Biochemist: The target is acetolactate synthase from Rhodobacterales.

Target sequence: MPIATTWRSTALALLCAAPALAEDAGLIALPSGREVAFHDVIWGEPGPTGLTLRFRFIEPELERALETMNYDEQESDMAYLCETYALDRIASSGPQPSQVVISISDRPVEFGTADPEAVQVFEAYSPEADGCVWEGF

Starting minibinder: NEQEEFRKYLTDEEFLKEVVDKLEEYAPPRTARILKRILKNAVLLAEDGGGLGEPGAEFVRQFIKLGKAKTEEEIKEAIKELQKLAEANQ

Structure prediction before any mutation:
Amino acid sequence: MPIATTWRSTALALLCAAPALAEDAGLIALPSGREVAFHDVIWGEPGPTGLTLRFRFIEPELERALETMNYDEQESDMAYLCETYALDRIASSGPQPSQVVISISDRPVEFGTADPEAVQVFEAYSPEADGCVWEGF
Amino acid sequence: NEQEEFRKYLTDEEFLKEVVDKLEEYAPPRTARILKRILKNAVLLAEDGGGLGEPGAEFVRQFIKLGKAKTEEEIKEAIKELQKLAEANQ
């Protein structure tokens, strides 16, 4: 299969041993330099506060990344996913949510099932026309 | 058990409001922002059905102490412990 001499990237629109493009593999580069893979979107049941969409991402080395990041870096990375990944997909996807939840997990987790071994981080945002507003308290 | 207790408080909107009000009144603004983010992460994890390991469990224990605190001295002590935990895990 591989045309092993294709350093010019022409013979193998396929991948080589050195990952050529994170975007083609579905990886998203975060402001901190981390990379996450999109996993899925969970459409919540409409509730008293409206519709929630959960954009879920995978980062196998999440636990190690968290050991070296301060809270500002974590905040920026999560907001980036809402503003650059989720907002575009909300605008084109139909019903408009009142809340976006961003999650990163070190492994796939079945929604609604406890997995105490999984490392996960979450943030909630109110999507607006020009950005995501952090839903603190 | 402790995980059930955590979920009870982390899904109690009135309790969470009490904790947040105390953070906003008694903690420095940056400390309050960091602690609110940690609290929100625990709330969202609980909504997802997850359990807490350490150090998250210790944060929640101290958030519960803060929410239950009756005096200014108790409030300030719980916030001091929360800030210490946040600094140790940064």

Structural biologist: Every structure and binding outcome here comes from computation rather than experiment.

Biochemist: Does K40F in the binder sacrifice binding strength?

Structural biologist: Yes, a great deal of predicted strength is sacrificed. K40, in the binder's third helix, lies against the target's F137. The mutant has no reliable modelled placement, so I can only infer that a rigid ring fits poorly where the flexible lysine sits.

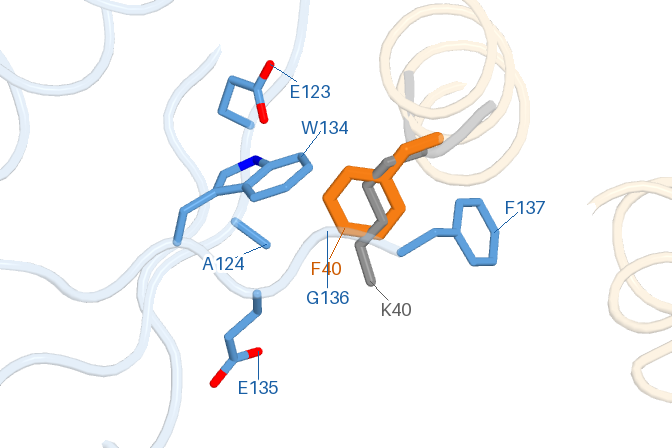
Binder mutation K40F near target E123, W134 and F137, with the old side chain gray, the new one orange and target residues blue. Each close-up shows one of several predicted models, with close polar atoms joined by dashes; the text follows the consensus of the predictions, so the two can differ.

Biochemist: Suppose someone swaps in K40E. Would that be an upgrade?

Structural biologist: No, a predicted downgrade. Glutamate keeps the F137 contact and hydrogen-bonds to the target's W134, while binder K36 gains a hydrogen bond to the F137 backbone. But it also puts a negative charge beside the target's E123, and that repulsion probably outweighs the gains.

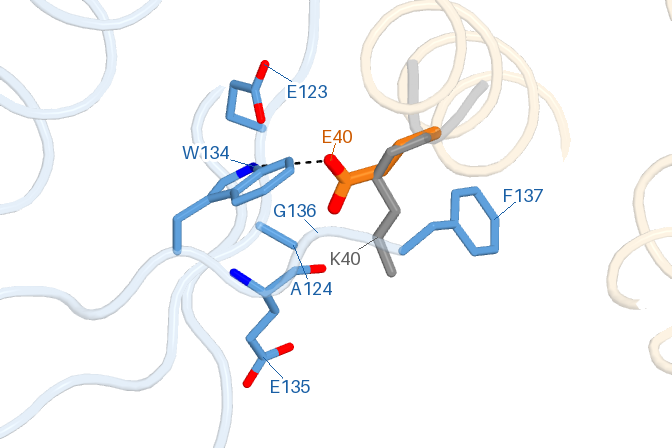
K40E with target E123, W134 and F137.

Biochemist: Weaker or stronger: the binder with L39N?

Structural biologist: Much weaker, by prediction. L39, also in helix 3, rests against the target's F137. The mutant yields no trustworthy complex to inspect, but a short, polar asparagine is plausibly a poor partner for that hydrophobic ring.

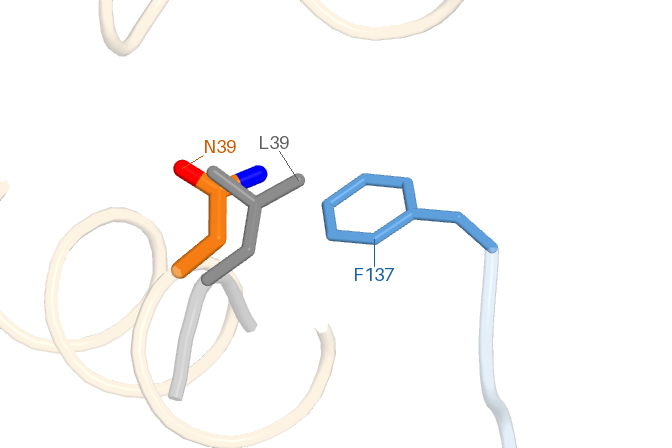
L39N beside target F137.

Biochemist: I'm deciding whether to order R33H. Does it bind better or worse than our template, the best design so far?

Structural biologist: Better; predicted binding improves. In helix 3, R33 forms a salt bridge with the target's E75. Histidine holds on to E75 through a hydrogen bond and also meets the target's W134. Pairing a polar bond with ring contact may be the advantage. R33H joins the template.

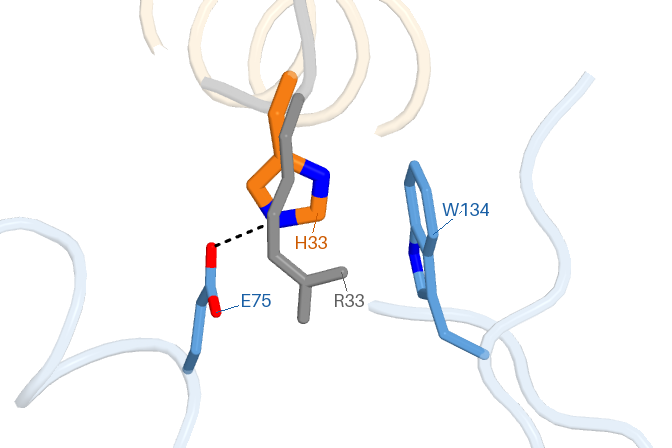
R33H with target E75 and W134.

Biochemist: Does G56E cost any binding strength?

Structural biologist: No, predicted strength is essentially preserved. Position 56 is in the binder's fourth helix, and neither residue makes lasting contact with the target. The template keeps glycine.

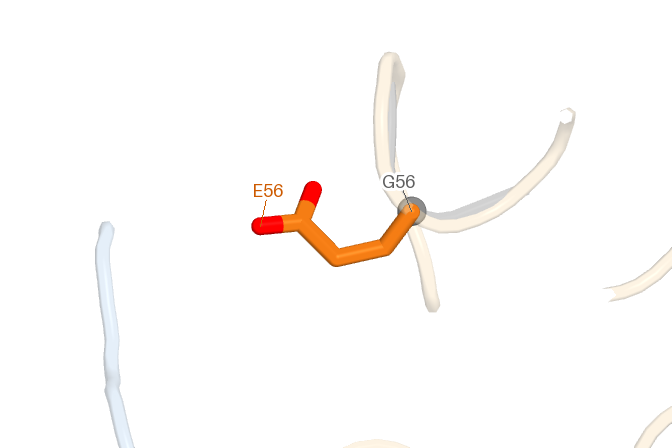
G56E, with no target residue near enough to draw.

Biochemist: Would swapping in G50E be an upgrade?

Structural biologist: No, it's computed to be a downgrade. G50, in the loop after helix 3, only grazes the target's T113 and A114. Glutamate hydrogen-bonds to target Q120 and the D115 backbone, and binder K40 picks up contact with W134. However, binder D48 loses touch with the target's F111. Perhaps the loop needs glycine's flexibility to seat its neighbours.

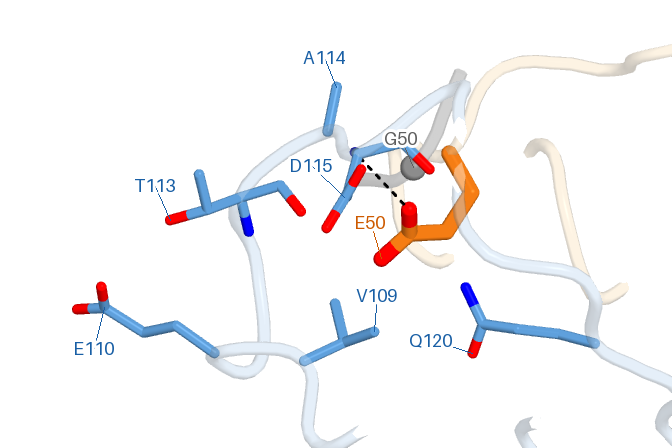
G50E among target T113, A114, D115 and Q120.

Biochemist: Weaker or stronger with R37F?

Structural biologist: Weaker, the prediction says. R37, in helix 3, lies along the target's E75 and W134 and forms salt bridges with E75 and E123. Phenylalanine touches all of these, plus Q74, but cannot pair with the acids, which likely explains the drop. Binder D48 also loses a salt bridge to target R54, and binder A86 a backbone hydrogen bond to target Y71.

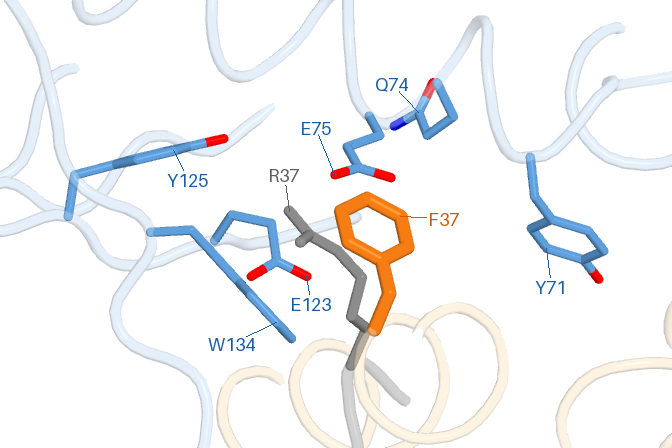
R37F with target Q74, E75, E123 and W134.

Biochemist: If I order N89H, should I expect better or worse binding than the template's?

Structural biologist: Neither; expect about the same. N89, in the binder's fifth helix, just brushes the target's L66 and Y71, and histidine brushes only L66. Such marginal contact seems to matter little, and N89 stays.

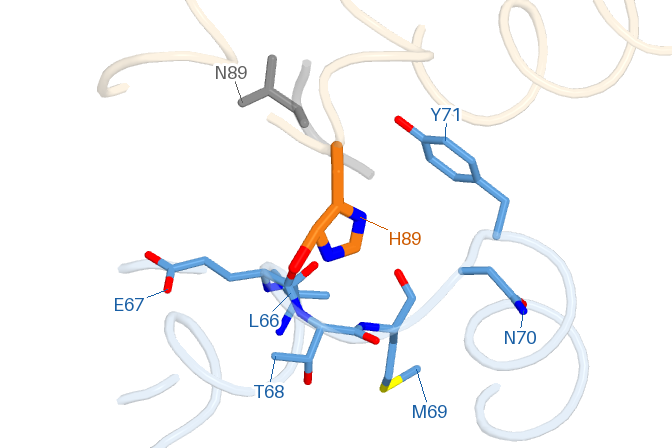
N89H near target L66 and Y71.

Biochemist: Does R37L give up binding strength?

Structural biologist: Yes, predicted strength falls. Leucine still rests against the target's E75 and W134, but arginine's salt bridges to E75 and E123 disappear, as does the one between binder D48 and target R54. Nonpolar contact apparently cannot replace the charge.

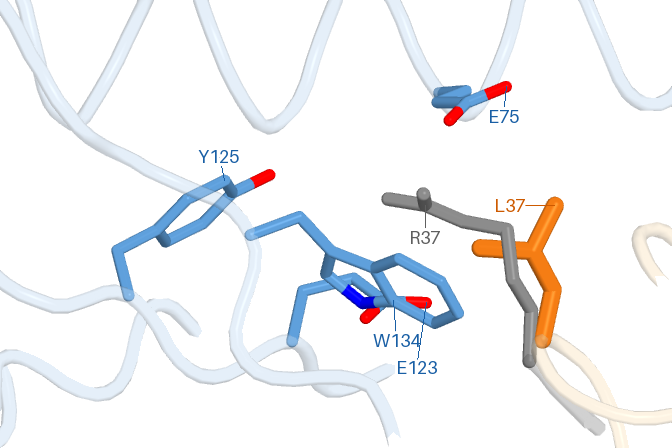
R37L with target E75, E123 and W134.

Biochemist: Suppose we swap in A46V. Is that an upgrade?

Structural biologist: Yes, a predicted upgrade, and it joins R33H in the template. Neither alanine nor valine at this helix 3 position makes consistent contact with the target, so the contacts don't explain it. Better packing within the binder is possible, but that's a guess.

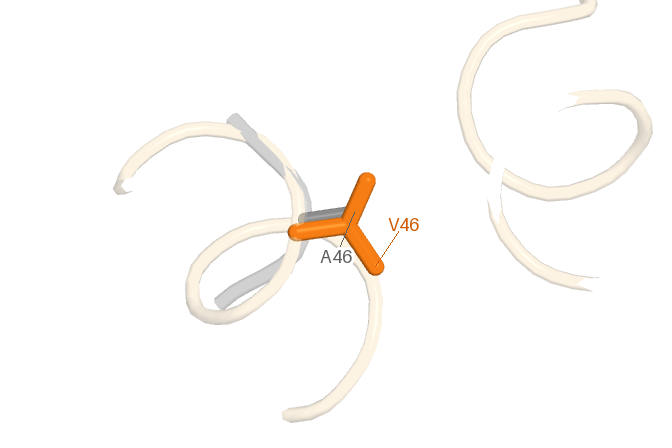
A46V, with no target residue within drawing range.

Biochemist: Weaker or stronger: the L45R mutant?

Structural biologist: Neither, as modelled. L45, in helix 3, sits against the target's F122. Arginine preserves that contact, adds one with Q120, and hydrogen-bonds to the target backbone at D115 and A118. The cost of pinning down a long, charged side chain may cancel those gains. The template keeps leucine.

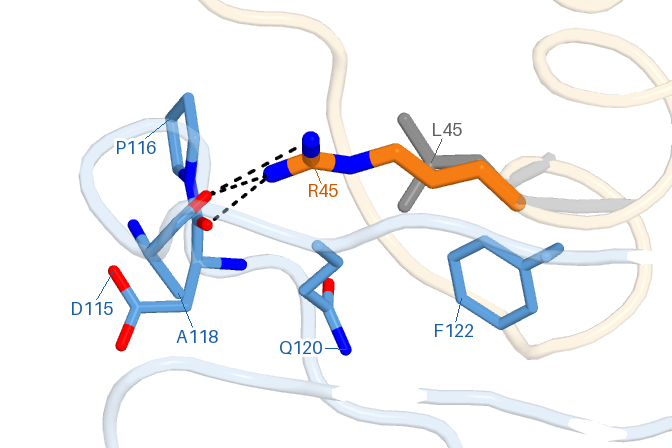
L45R with target D115, A118, Q120 and F122.

Biochemist: I'm considering ordering D48L. Better or worse than the template?

Structural biologist: Worse; computed binding drops. D48, at the end of helix 3, forms a salt bridge with the target's R54, nestles against F111 and F122, and shares a backbone hydrogen bond with G112. Leucine still touches R54 and the rings but loses the salt bridge and hydrogen bond. Despite its aromatic surroundings, this spot seems to prefer an acid.

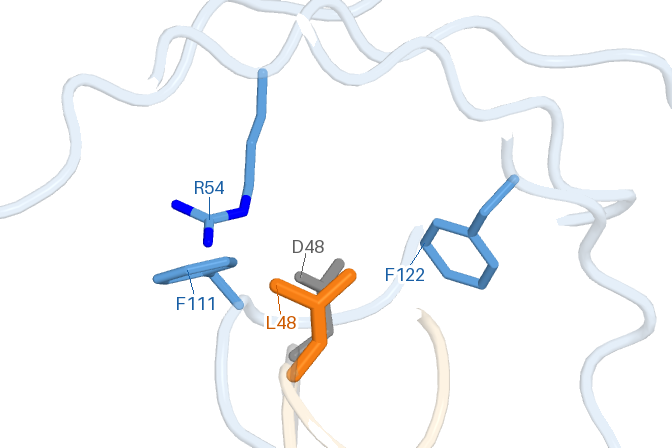
D48L with target R54, F111 and F122.

Biochemist: Is any binding strength sacrificed with G51Y?

Structural biologist: No, predicted strength improves. G51, in the loop after helix 3, scarcely reaches the target's A114. Tyrosine settles against both A114 and P116. Aromatic rings often stack well on proline, and the added buried surface probably helps. The template now carries R33H, A46V and G51Y.

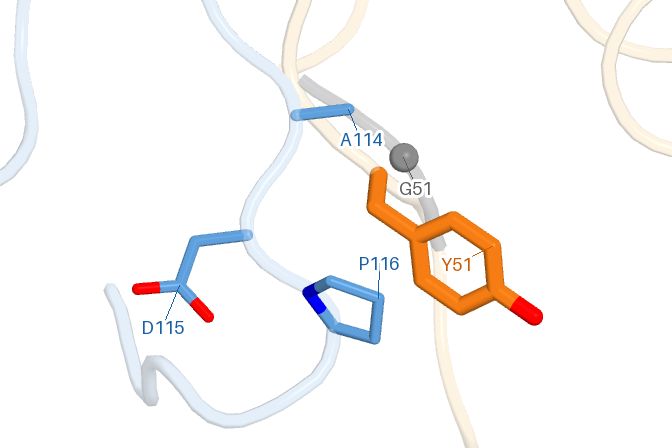
G51Y with target A114 and P116.

Biochemist: What if someone swaps in N41Y? An upgrade?

Structural biologist: No, a large predicted downgrade. N41, in helix 3, hydrogen-bonds to the backbone of F122 in a target strand. Tyrosine leans against V121 and F122 but gives up that bond. A covered backbone group needs a polar partner, and this one may be left without.

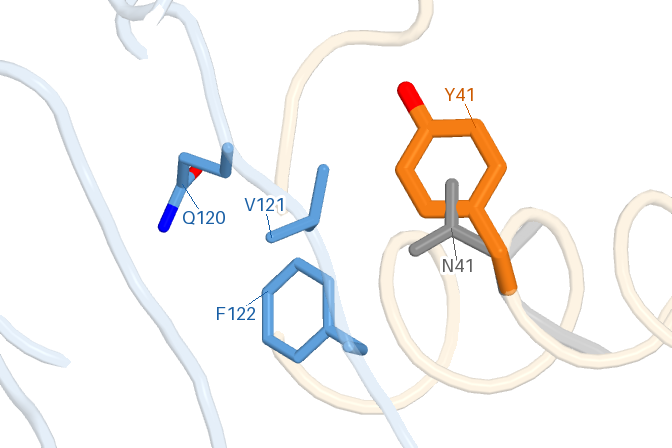
N41Y with target V121 and F122.

Biochemist: Weaker or stronger: K40E on the present template?

Structural biologist: Weaker again, by prediction. Here K40 touches the target's F137 and hydrogen-bonds to the E135 backbone. Glutamate keeps F137 and trades that bond for contact and a hydrogen bond with W134. Elsewhere, binder R37 sits closer against E123 and binder G49 gains a backbone hydrogen bond with target A114, while binder V43 loses F137. As before, the acid lands near E123, so repulsion remains the likely cause.

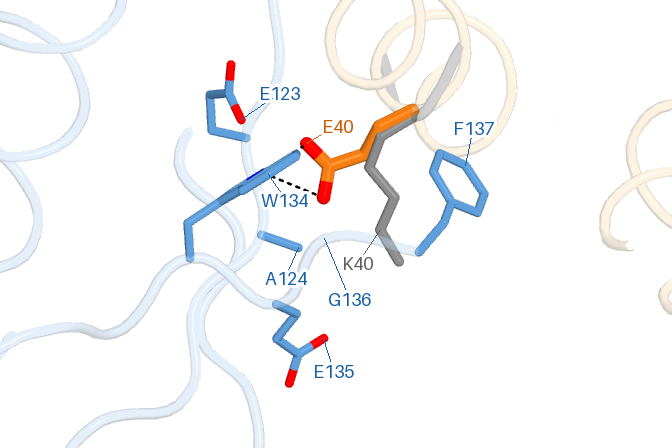
K40E with target E123, W134, E135 and F137.

Biochemist: Would an N41V order get me a better or worse binder?

Structural biologist: A far worse one, according to the prediction. Valine touches the target's F122, but its side chain cannot make asparagine's hydrogen bond to that backbone. Binder K36 and V43 also lose contact with F137. Since a small replacement suffers as a large one does, the missing bond looks more important than size.

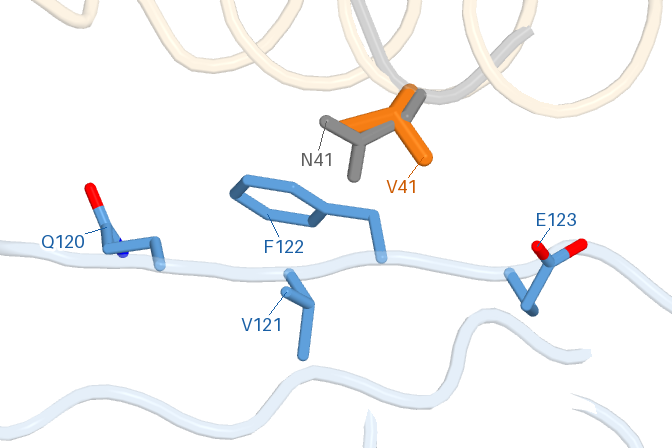
N41V beside target V121, F122 and E123.

Biochemist: Does R37I sacrifice binding strength?

Structural biologist: Yes, the predicted loss is large. Isoleucine retains contact with the target's E75 and W134 but forfeits the salt bridges to E75 and E123, which again points to charge. The contacts don't show why it fares worse than leucine.

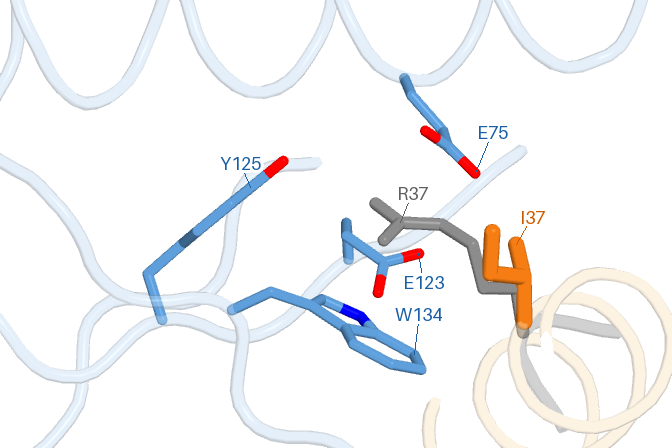
R37I with target E75, E123 and W134.

Biochemist: Suppose L39M goes in. Would that upgrade binding?

Structural biologist: No, more of a wash in the model. Methionine lies against the target's F137 just as leucine does. Taken with the asparagine result, that suggests this position needs a sizeable hydrophobic side chain, with some freedom of shape. L39 stays.

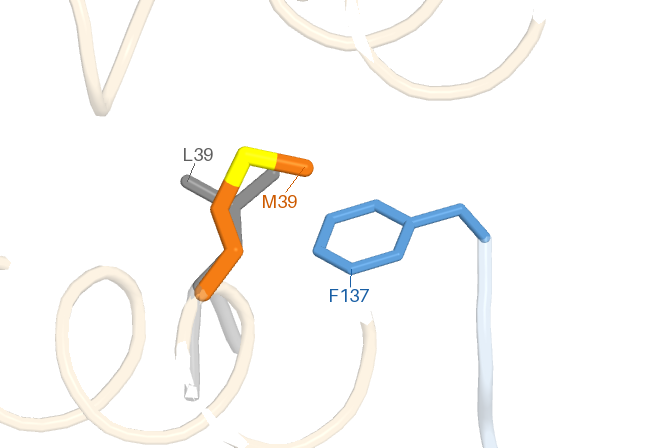
L39M beside target F137.

Biochemist: Weaker or stronger: the binder with R37Y?

Structural biologist: Predicted to be much weaker. Tyrosine contacts the target's Y71, E75, E123 and W134, but arginine's salt bridges are gone. Binder L45 gains contact with target Q120, and G49 a backbone hydrogen bond with A114, while A86 loses its bond to Y71. As with the other replacements here, touching the acids seems a poor substitute for balancing their charge.

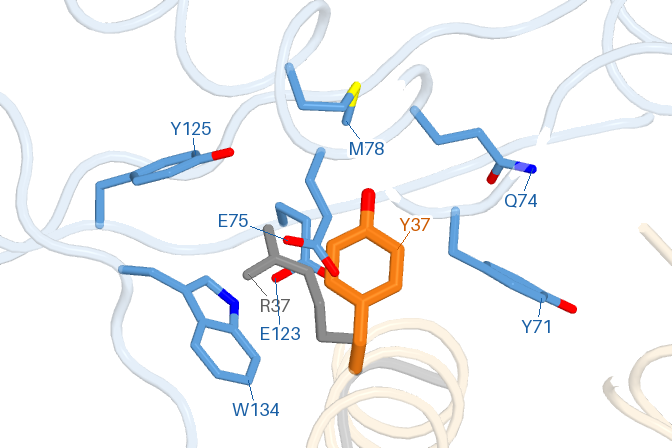
R37Y with target Y71, E75, E123 and W134.

Biochemist: Which design comes out best overall?

Structural biologist: The one combining R33H, A46V and G51Y. It's predicted to bind far better than the start, and its interface is modelled with confidence.

Final sequence: NEQEEFRKYLTDEEFLKEVVDKLEEYAPPRTAHILKRILKNAVLLVEDGGYLGEPGAEFVRQFIKLGKAKTEEEIKEAIKELQKLAEANQ

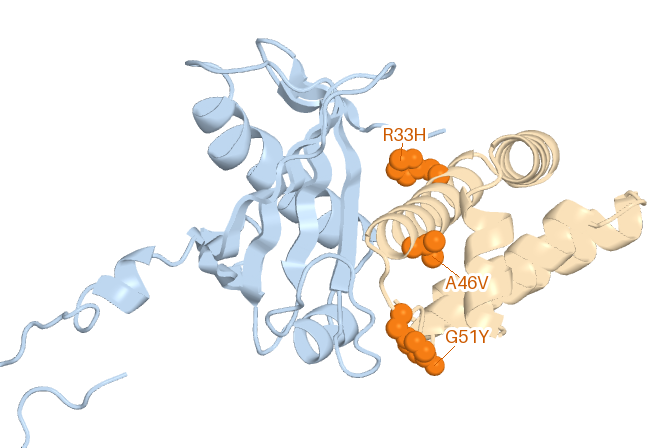
The final complex, with the target pale blue, the binder pale orange and side chains that differ from the start as orange spheres.

Biochemist: So what does this target want from a binder?

Structural biologist: The predictions favor an interface carried by helix 3, with well-matched polar side chains. They favor arginine at binder position 37 for the target's E75 and E123, lysine at 40 by E135 and F137, asparagine at 41 for the F122 backbone, and aspartate at 48 for R54.

Around these, they favor leucine or methionine at 39 against the target's F137, histidine at 33 for E75 and W134, and tyrosine at 51 over A114 and P116. Valine at 46 helps without an evident contact, while 45, 56 and 89 tolerate the substitutions tried. Binder I34 and I38 against target Y71, and L44 along F122 to A124, also line the modelled interface, though no mutant probes them.

The predictions argue against an acid or phenylalanine at 40, a short polar residue at 39, and glutamate in place of G50. Above all, they disfavor trading the salt bridges and hydrogen bonds of 37, 41 and 48 for hydrophobic bulk, even when the new side chain touches more of the target.